Scientist: The target is a YceI-like domain-containing protein from Chitinophaga: MRTLTFILTIFCLLAFKAPAPRGVKWVVLNNILVRVSGSTNVNKFSCEIKNYPYRDTLICYQNNGSEIVRLSGKLEMAVFDFDCLDKMMTHDLRETLKANQHPSLRIALLSLQKYPAQNGAPEQLCGNVAIELAGVTKEMSLYLTTTTDDQKMIHMAGSKNIRFSDFGLVPPRKFGGMIRAKDDLVVSFQFNFKVID

The starting nanobody, numbered sequentially like the target, is: QVQLQESGGGLVQAGGSLRLSCAASGRIFEILLSGWYRQAPGKERELVATIWMNGTTTYADSVRGRFTIARDNAKNTVYLQMNSLNPEDTAVYYCNAYLPDEDSDPIPSYWGQGTQVTVSS

Structure prediction before any mutation:
Amino acid sequence: MRTLTFILTIFCLLAFKAPAPRGVKWVVLNNILVRVSGSTNVNKFSCEIKNYPYRDTLICYQNNGSEIVRLSGKLEMAVFDFDCLDKMMTHDLRETLKANQHPSLRIALLSLQKYPAQNGAPEQLCGNVAIELAGVTKEMSLYLTTTTDDQKMIHMAGSKNIRFSDFGLVPPRKFGGMIRAKDDLVVSFQFNFKVID
Amino acid sequence: QVQLQESGGGLVQAGGSLRLSCAASGRIFEILLSGWYRQAPGKERELVATIWMNGTTTYADSVRGRFTIARDNAKNTVYLQMNSLNPEDTAVYYCNAYLPDEDSDPIPSYWGQGTQVTVSS
């Protein structure tokens, strides 16, 4: 009788502890797109990373009574993986981004206004991201176009206007300044995730 | 101003095929997500298929294996190839696309005016 009462008391005390925050896991899938598009005084250019060969996981947390989702984890890509479809342009991008000194592009999805709906219809979710490029980290808000499907897949894409100067970078110039890149860039991206419980 | 124009609808016998097109015109930087929806008489509009900027596709269960969505980036056009049509596929089909314009935050979506598909038994 005393031994059962003691065991029950121990279980009751353990049951009253606040549970640790539970995270939903999002595994990053291989087929991505990160595209940087810009212009010079004479042409336009576009540079892409198309594969994410790492098995990274984001962990989503949601506090009781809040719709806001916090996320942890980073997406890390090599700046050397950018392909501009032209060797000279690809080389110039790597130099402009200081790829030898800062070889990594890092993206952290910090928060979403809510967890993506499970019905598969497209929706726009406001999110906060941190982008680290050329040793400079910038936090920004943007709307993310998202869908979910019946195979526990999340598809997410966004587009944001940035500037070389936002990251302390100087737009490239060639041939004594006859060809000059504009400071304005458009970053477009798509990531795909598999939800693991 | 961005506009979407659907074409390729019409009357077809059951078991037949149609190909729908959705051409986007105007100032277009990037199509992040495009898709086809349909609305049958007396029903709500439903998602049929989507295609993402990297070519990833999704399909409603009712059309999987019969319909194929594709995109031609050079023409800013999205296609829906519809095979093995049955009378339950009769609906107005609408194209939708999410694409940035000049000061888009949030990114706007655009709709076409719709194209009728009628499948006779």

Where does it sit?

Colleague: Across target strands carrying L33, Y143 to T147, H155 to S159 and Q190, and loops carrying N31 and P122. Every structure and verdict here comes from computation, with nothing measured. Each candidate is compared with the parent, the best design so far.

Scientist: What do N54H and D105W do?

Colleague: Predicted binding is much weaker. In CDR2, N54 hydrogen-bonds to target N31 and Q190, while D105 in CDR3 rests against target Y143. The candidate has no reliable placement, so its new contacts are unknown.

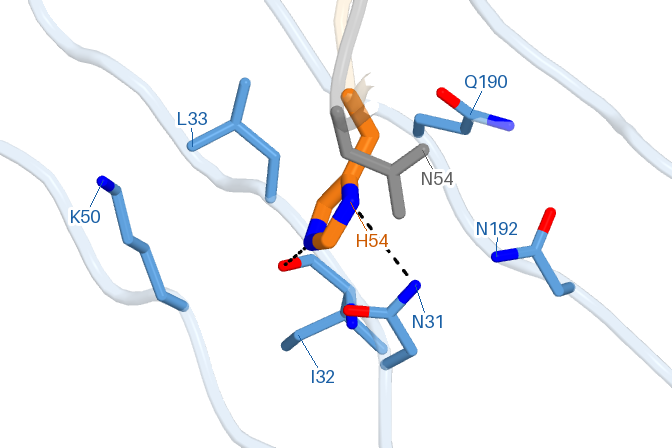
N54H near target N31 and Q190, with the old side chain gray, the new one orange and target residues blue. In every panel, a dashed line is a polar contact in that particular model; a bond that most other predictions lack is treated as absent in the text.

Scientist: And L32N, W52N and M53Y?

Colleague: The modelled interaction gets far weaker, again without a trustworthy pose. In the parent, CDR1's L32 lies over target A157 to S159, M53 meets target L33, and W52 spans the strands around target T145 and A157. Small, polar asparagines probably cannot replace that nonpolar surface.

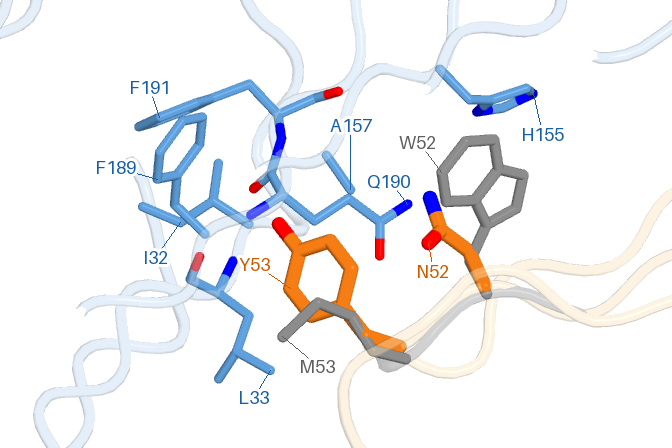
W52N and M53Y, overlaid on the parent's pose, near target L33, H155 and Q190.

Scientist: How about N54L with D105Y?

Colleague: Predicted affinity is lower. Leucine nestles against target N31 to L33 and keeps the backbone bond to target Q190, but its side chain cannot hydrogen-bond as asparagine's does. Y105 only grazes target Y143.

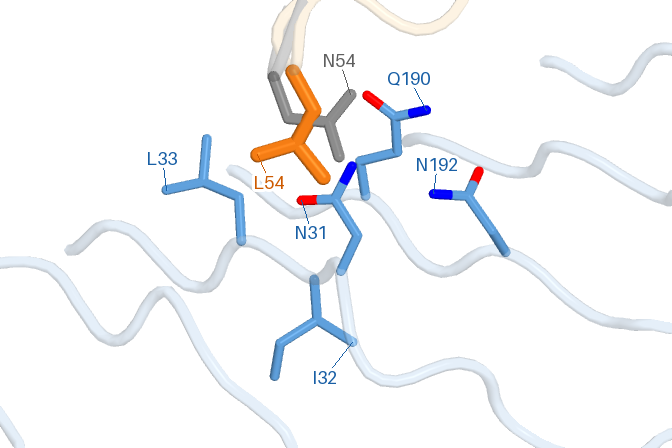
N54L beside target N31, L33 and Q190.

Scientist: What about L32H, Y98R and P106Y?

Colleague: That is expected to be a much weaker binder. H32 gains hydrogen bonds to target T145 and S159, but in CDR3, R98 keeps target P122 while losing Q124 and T145, and Y106 trades target Y143 for Q124. Binder N54 also loses its bonds to target Q190.

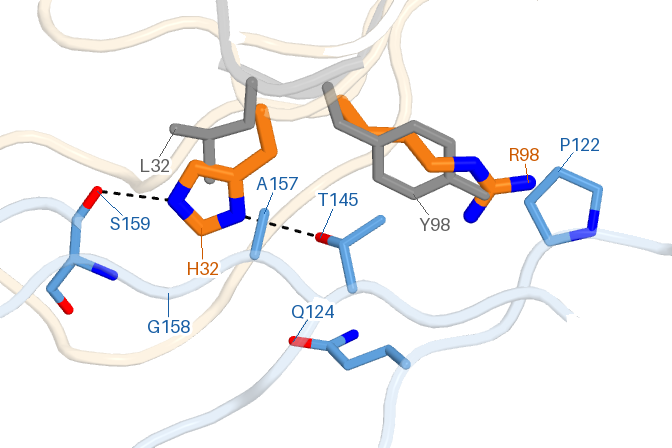
L32H and Y98R near target P122, T145 and S159.

Scientist: And D105N with S109N?

Colleague: Predicted binding is stronger, so this becomes the parent. The contacts don't explain it: N105 only brushes target Y143, and position 109 has no lasting contact either way. Removing a negative charge might matter.

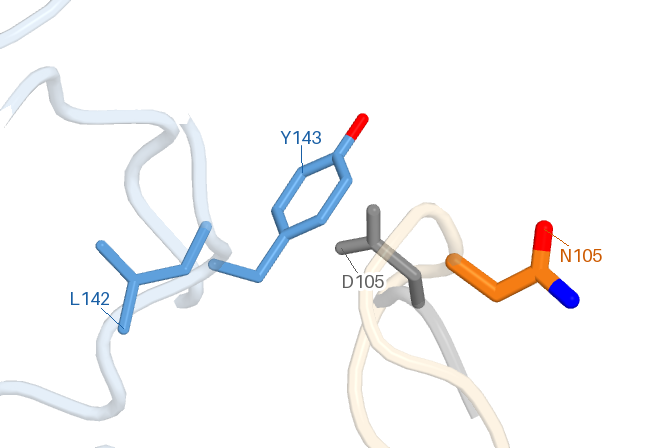
D105N near target Y143.

Scientist: What happens with L32T and Y98M?

Colleague: The modelled interaction gets weaker. The shorter T32 gives up target G158, M98 keeps target T145 but loses P122, and binder P100 leaves target S159. Thinner packing is a plausible cause.

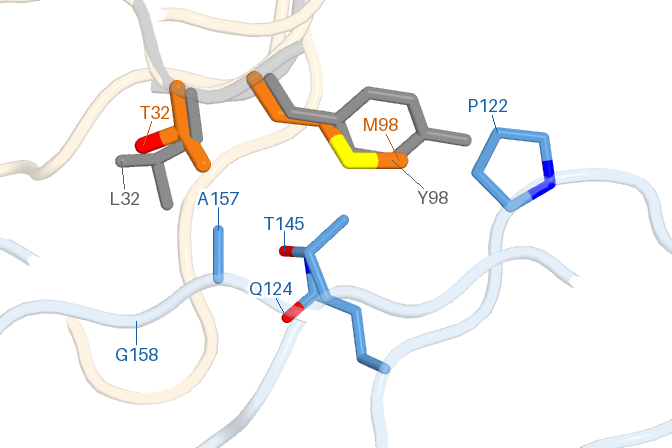
Y98M and L32T near target P122, T145 and G158.

Scientist: And M53I with P100V?

Colleague: Predicted affinity is higher, and both mutations carry forward. I53 retains target L33 and Q190 but drops S188, while V100 keeps proline's contact with target S159. Binder Y98 and S104 gain hydrogen bonds to target P122's backbone and N161, respectively. Replacing proline may let CDR3 settle differently, though neither mutation is tested alone.

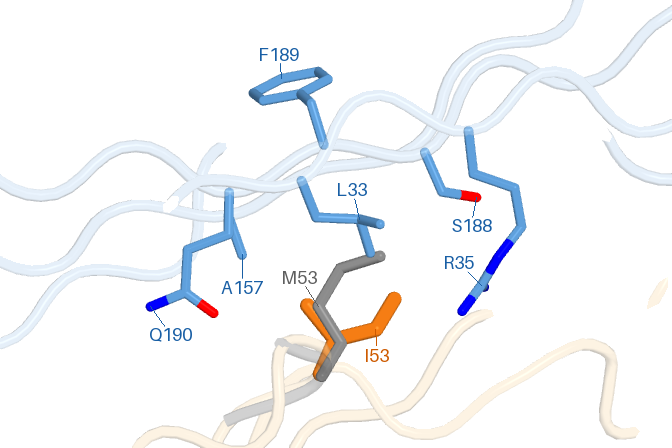
M53I beside target L33, S188 and Q190.

Scientist: What do L33V, Y98N and P108L do?

Colleague: This candidate is expected to be a stronger binder and becomes the parent. Yet the mutated positions lose contacts: V33 keeps target P122 without T145, N98 scarcely reaches either, and L108 leaves target Q124. Meanwhile, binder T50 and W52 reach target P122, and framework L47 reaches target G120. Smaller side chains may let that target loop approach.

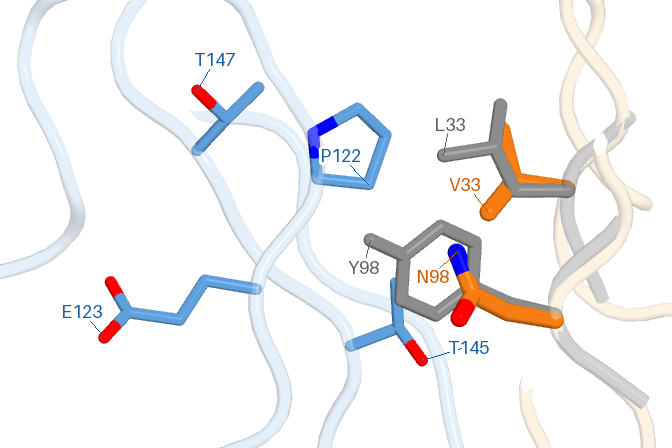
L33V and Y98N near target P122 and T145.

Scientist: How about I53L with P106L?

Colleague: Predicted binding is about the same, so the parent stays. L53 keeps target L33, adds S188 and F189, and bonds to Q190 through its backbone, but L106 lets go of target Y143. Gains and losses may cancel.

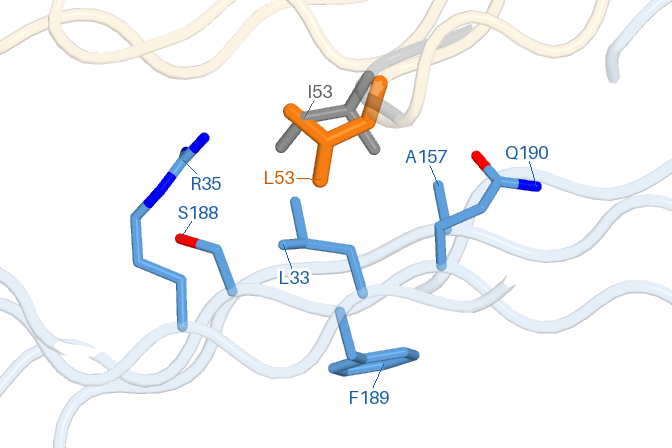
I53L beside target L33, F189 and Q190.

Scientist: And N54F, N98L and P106I?

Colleague: Predicted affinity drops. L98 rests on target P122 and T145, but I106 loses target Y143, and F54 forfeits the hydrogen bonds to target N31. Extra nonpolar contact apparently fails to compensate.

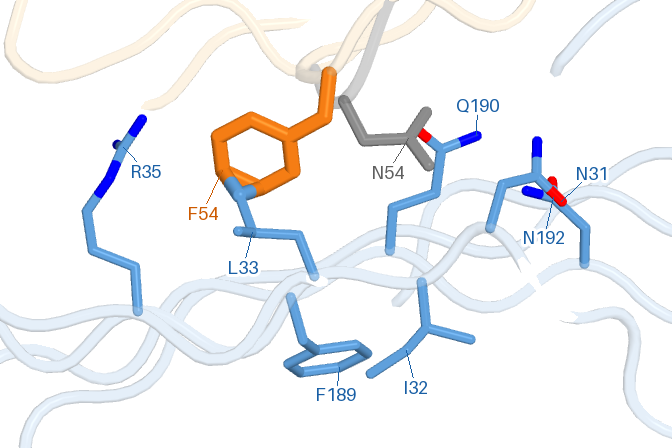
N54F near target N31, L33 and Q190.

Scientist: What about L32Y with P106W?

Colleague: The modelled interaction gets much weaker. Y32 covers more target surface and hydrogen-bonds to S159 and S188, while W106 keeps target Y143. However, binder E30 loses its bond to target S188, and binder T50 and V100 lose their contacts. The bulky rings may displace their neighbours.

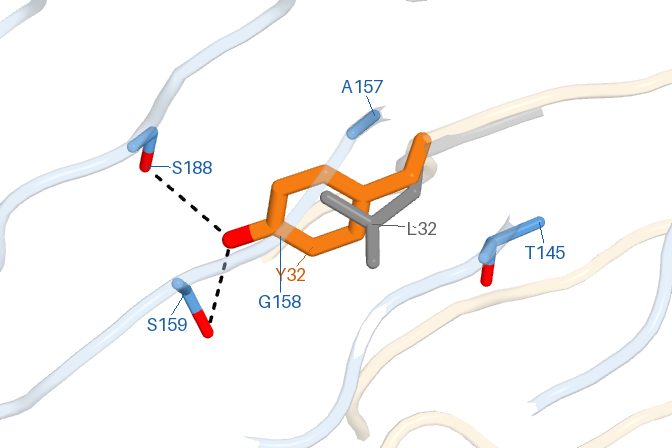
L32Y near target G158, S159 and S188.

Scientist: And V33L with N105D?

Colleague: Predicted binding is weaker with these reversions. Binder L33 regains target T145, but binder L47, T50 and W52 lose the target's G120 to P122 loop, suggesting that leucine holds it away. D105 restores a charge and only skims target Y143 and N161.

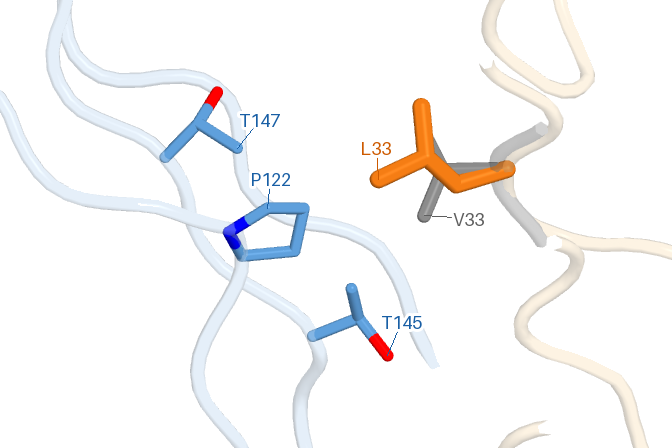
V33L near target P122 and T145.

Scientist: What do W52Y and I107V do?

Colleague: Predicted affinity is far lower. Tyrosine hydrogen-bonds to target T147, but its smaller ring loses target P122, T145, T146, M156 and A157. In CDR3, V107 keeps the backbone bond to target Q124 yet no longer reaches Y143 to T145. Both seem too small.

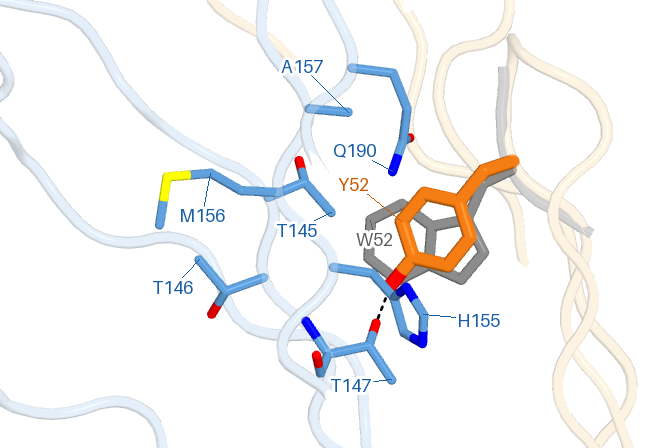
W52Y near target T145, T147 and H155.

Scientist: How about V33L with T56I?

Colleague: It is expected to be a weaker binder. I56 replaces threonine's hydrogen bonds to target N31 and N192 with packing alone. The same contacts with target G120 and P122 vanish again, which points to the shared V33L.

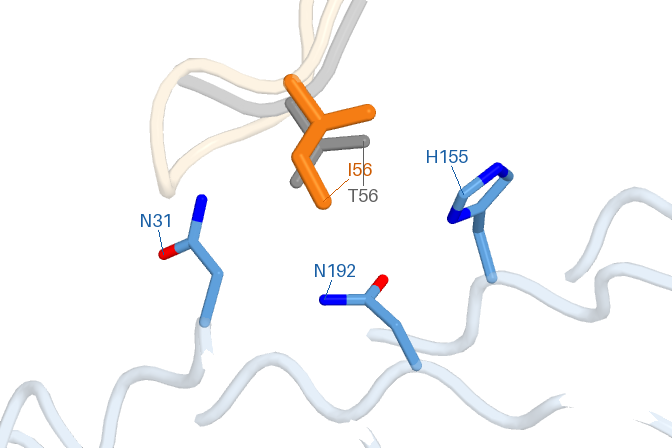
T56I beside target N31, H155 and N192.

Scientist: And W52A, P106N and L108N?

Colleague: Predicted binding is far weaker. Alanine gives up tryptophan's whole footprint, merely grazing target Q190, which is probably the main cost. N106 loses target Y143, and position 108 stays out of steady contact.

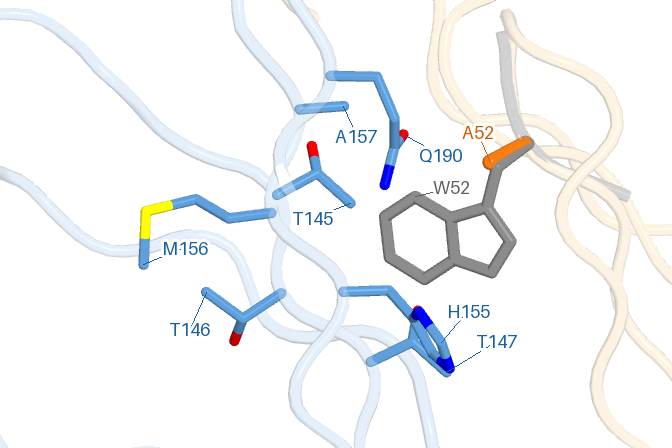
W52A near target T145, A157 and Q190.

Scientist: What about L32R, V100A and D103R?

Colleague: The modelled interaction gets weaker. R32 hydrogen-bonds to target T145, S159 and Y143's backbone, but A100 hardly reaches target S159, and position 103 remains peripheral. Binder I107 loses target L144 and T145, so the new bonds may come at the expense of packing.

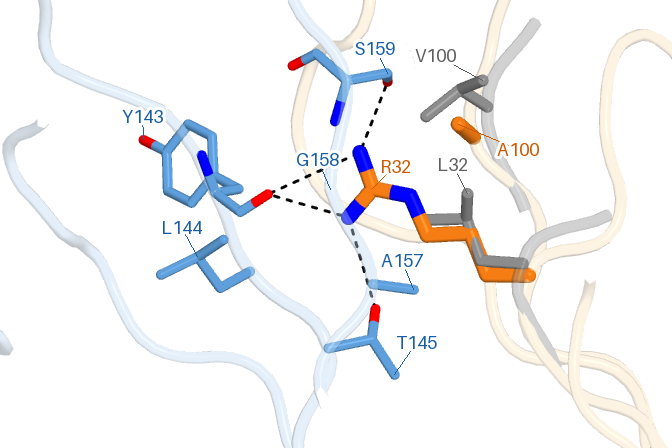
L32R and V100A near target Y143, T145 and S159.

Scientist: Which design is best overall?

Colleague: The one combining L33V, M53I, Y98N, P100V, D105N, P108L and S109N. Its interface is confidently modelled, and its predicted binding is much stronger than the start's.

Its sequence is: QVQLQESGGGLVQAGGSLRLSCAASGRIFEILVSGWYRQAPGKERELVATIWINGTTTYADSVRGRFTIARDNAKNTVYLQMNSLNPEDTAVYYCNANLVDEDSNPILNYWGQGTQVTVSS

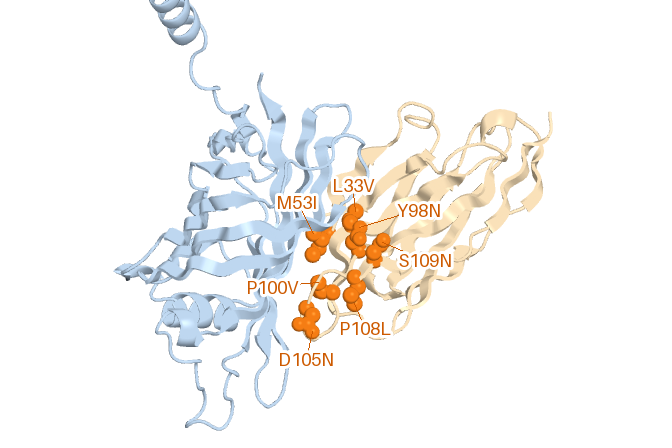
The final complex, with the target pale blue, the binder pale orange and the mutated side chains as orange spheres.

Scientist: So what does this target want?

Colleague: The predictions favor a broad tryptophan at binder position 52, spanning target T145 to T147 and H155 to A157. Beside it, they favor an aliphatic residue at 53 against target L33, and small hydrogen-bonding residues, N54 and T56, facing target N31. Binder I107 covers target Y143 to T145, V100 meets target S159, and E30 forms a salt bridge with target R35. Compact residues at binder 33 and 98 appear to leave room for target P122.

They argue against shrinking W52, putting rings or nonpolar side chains at 54, and replacing L32 with polar or bulky residues, even ones that add hydrogen bonds. Since every candidate combines mutations, these preferences for individual positions remain inferences.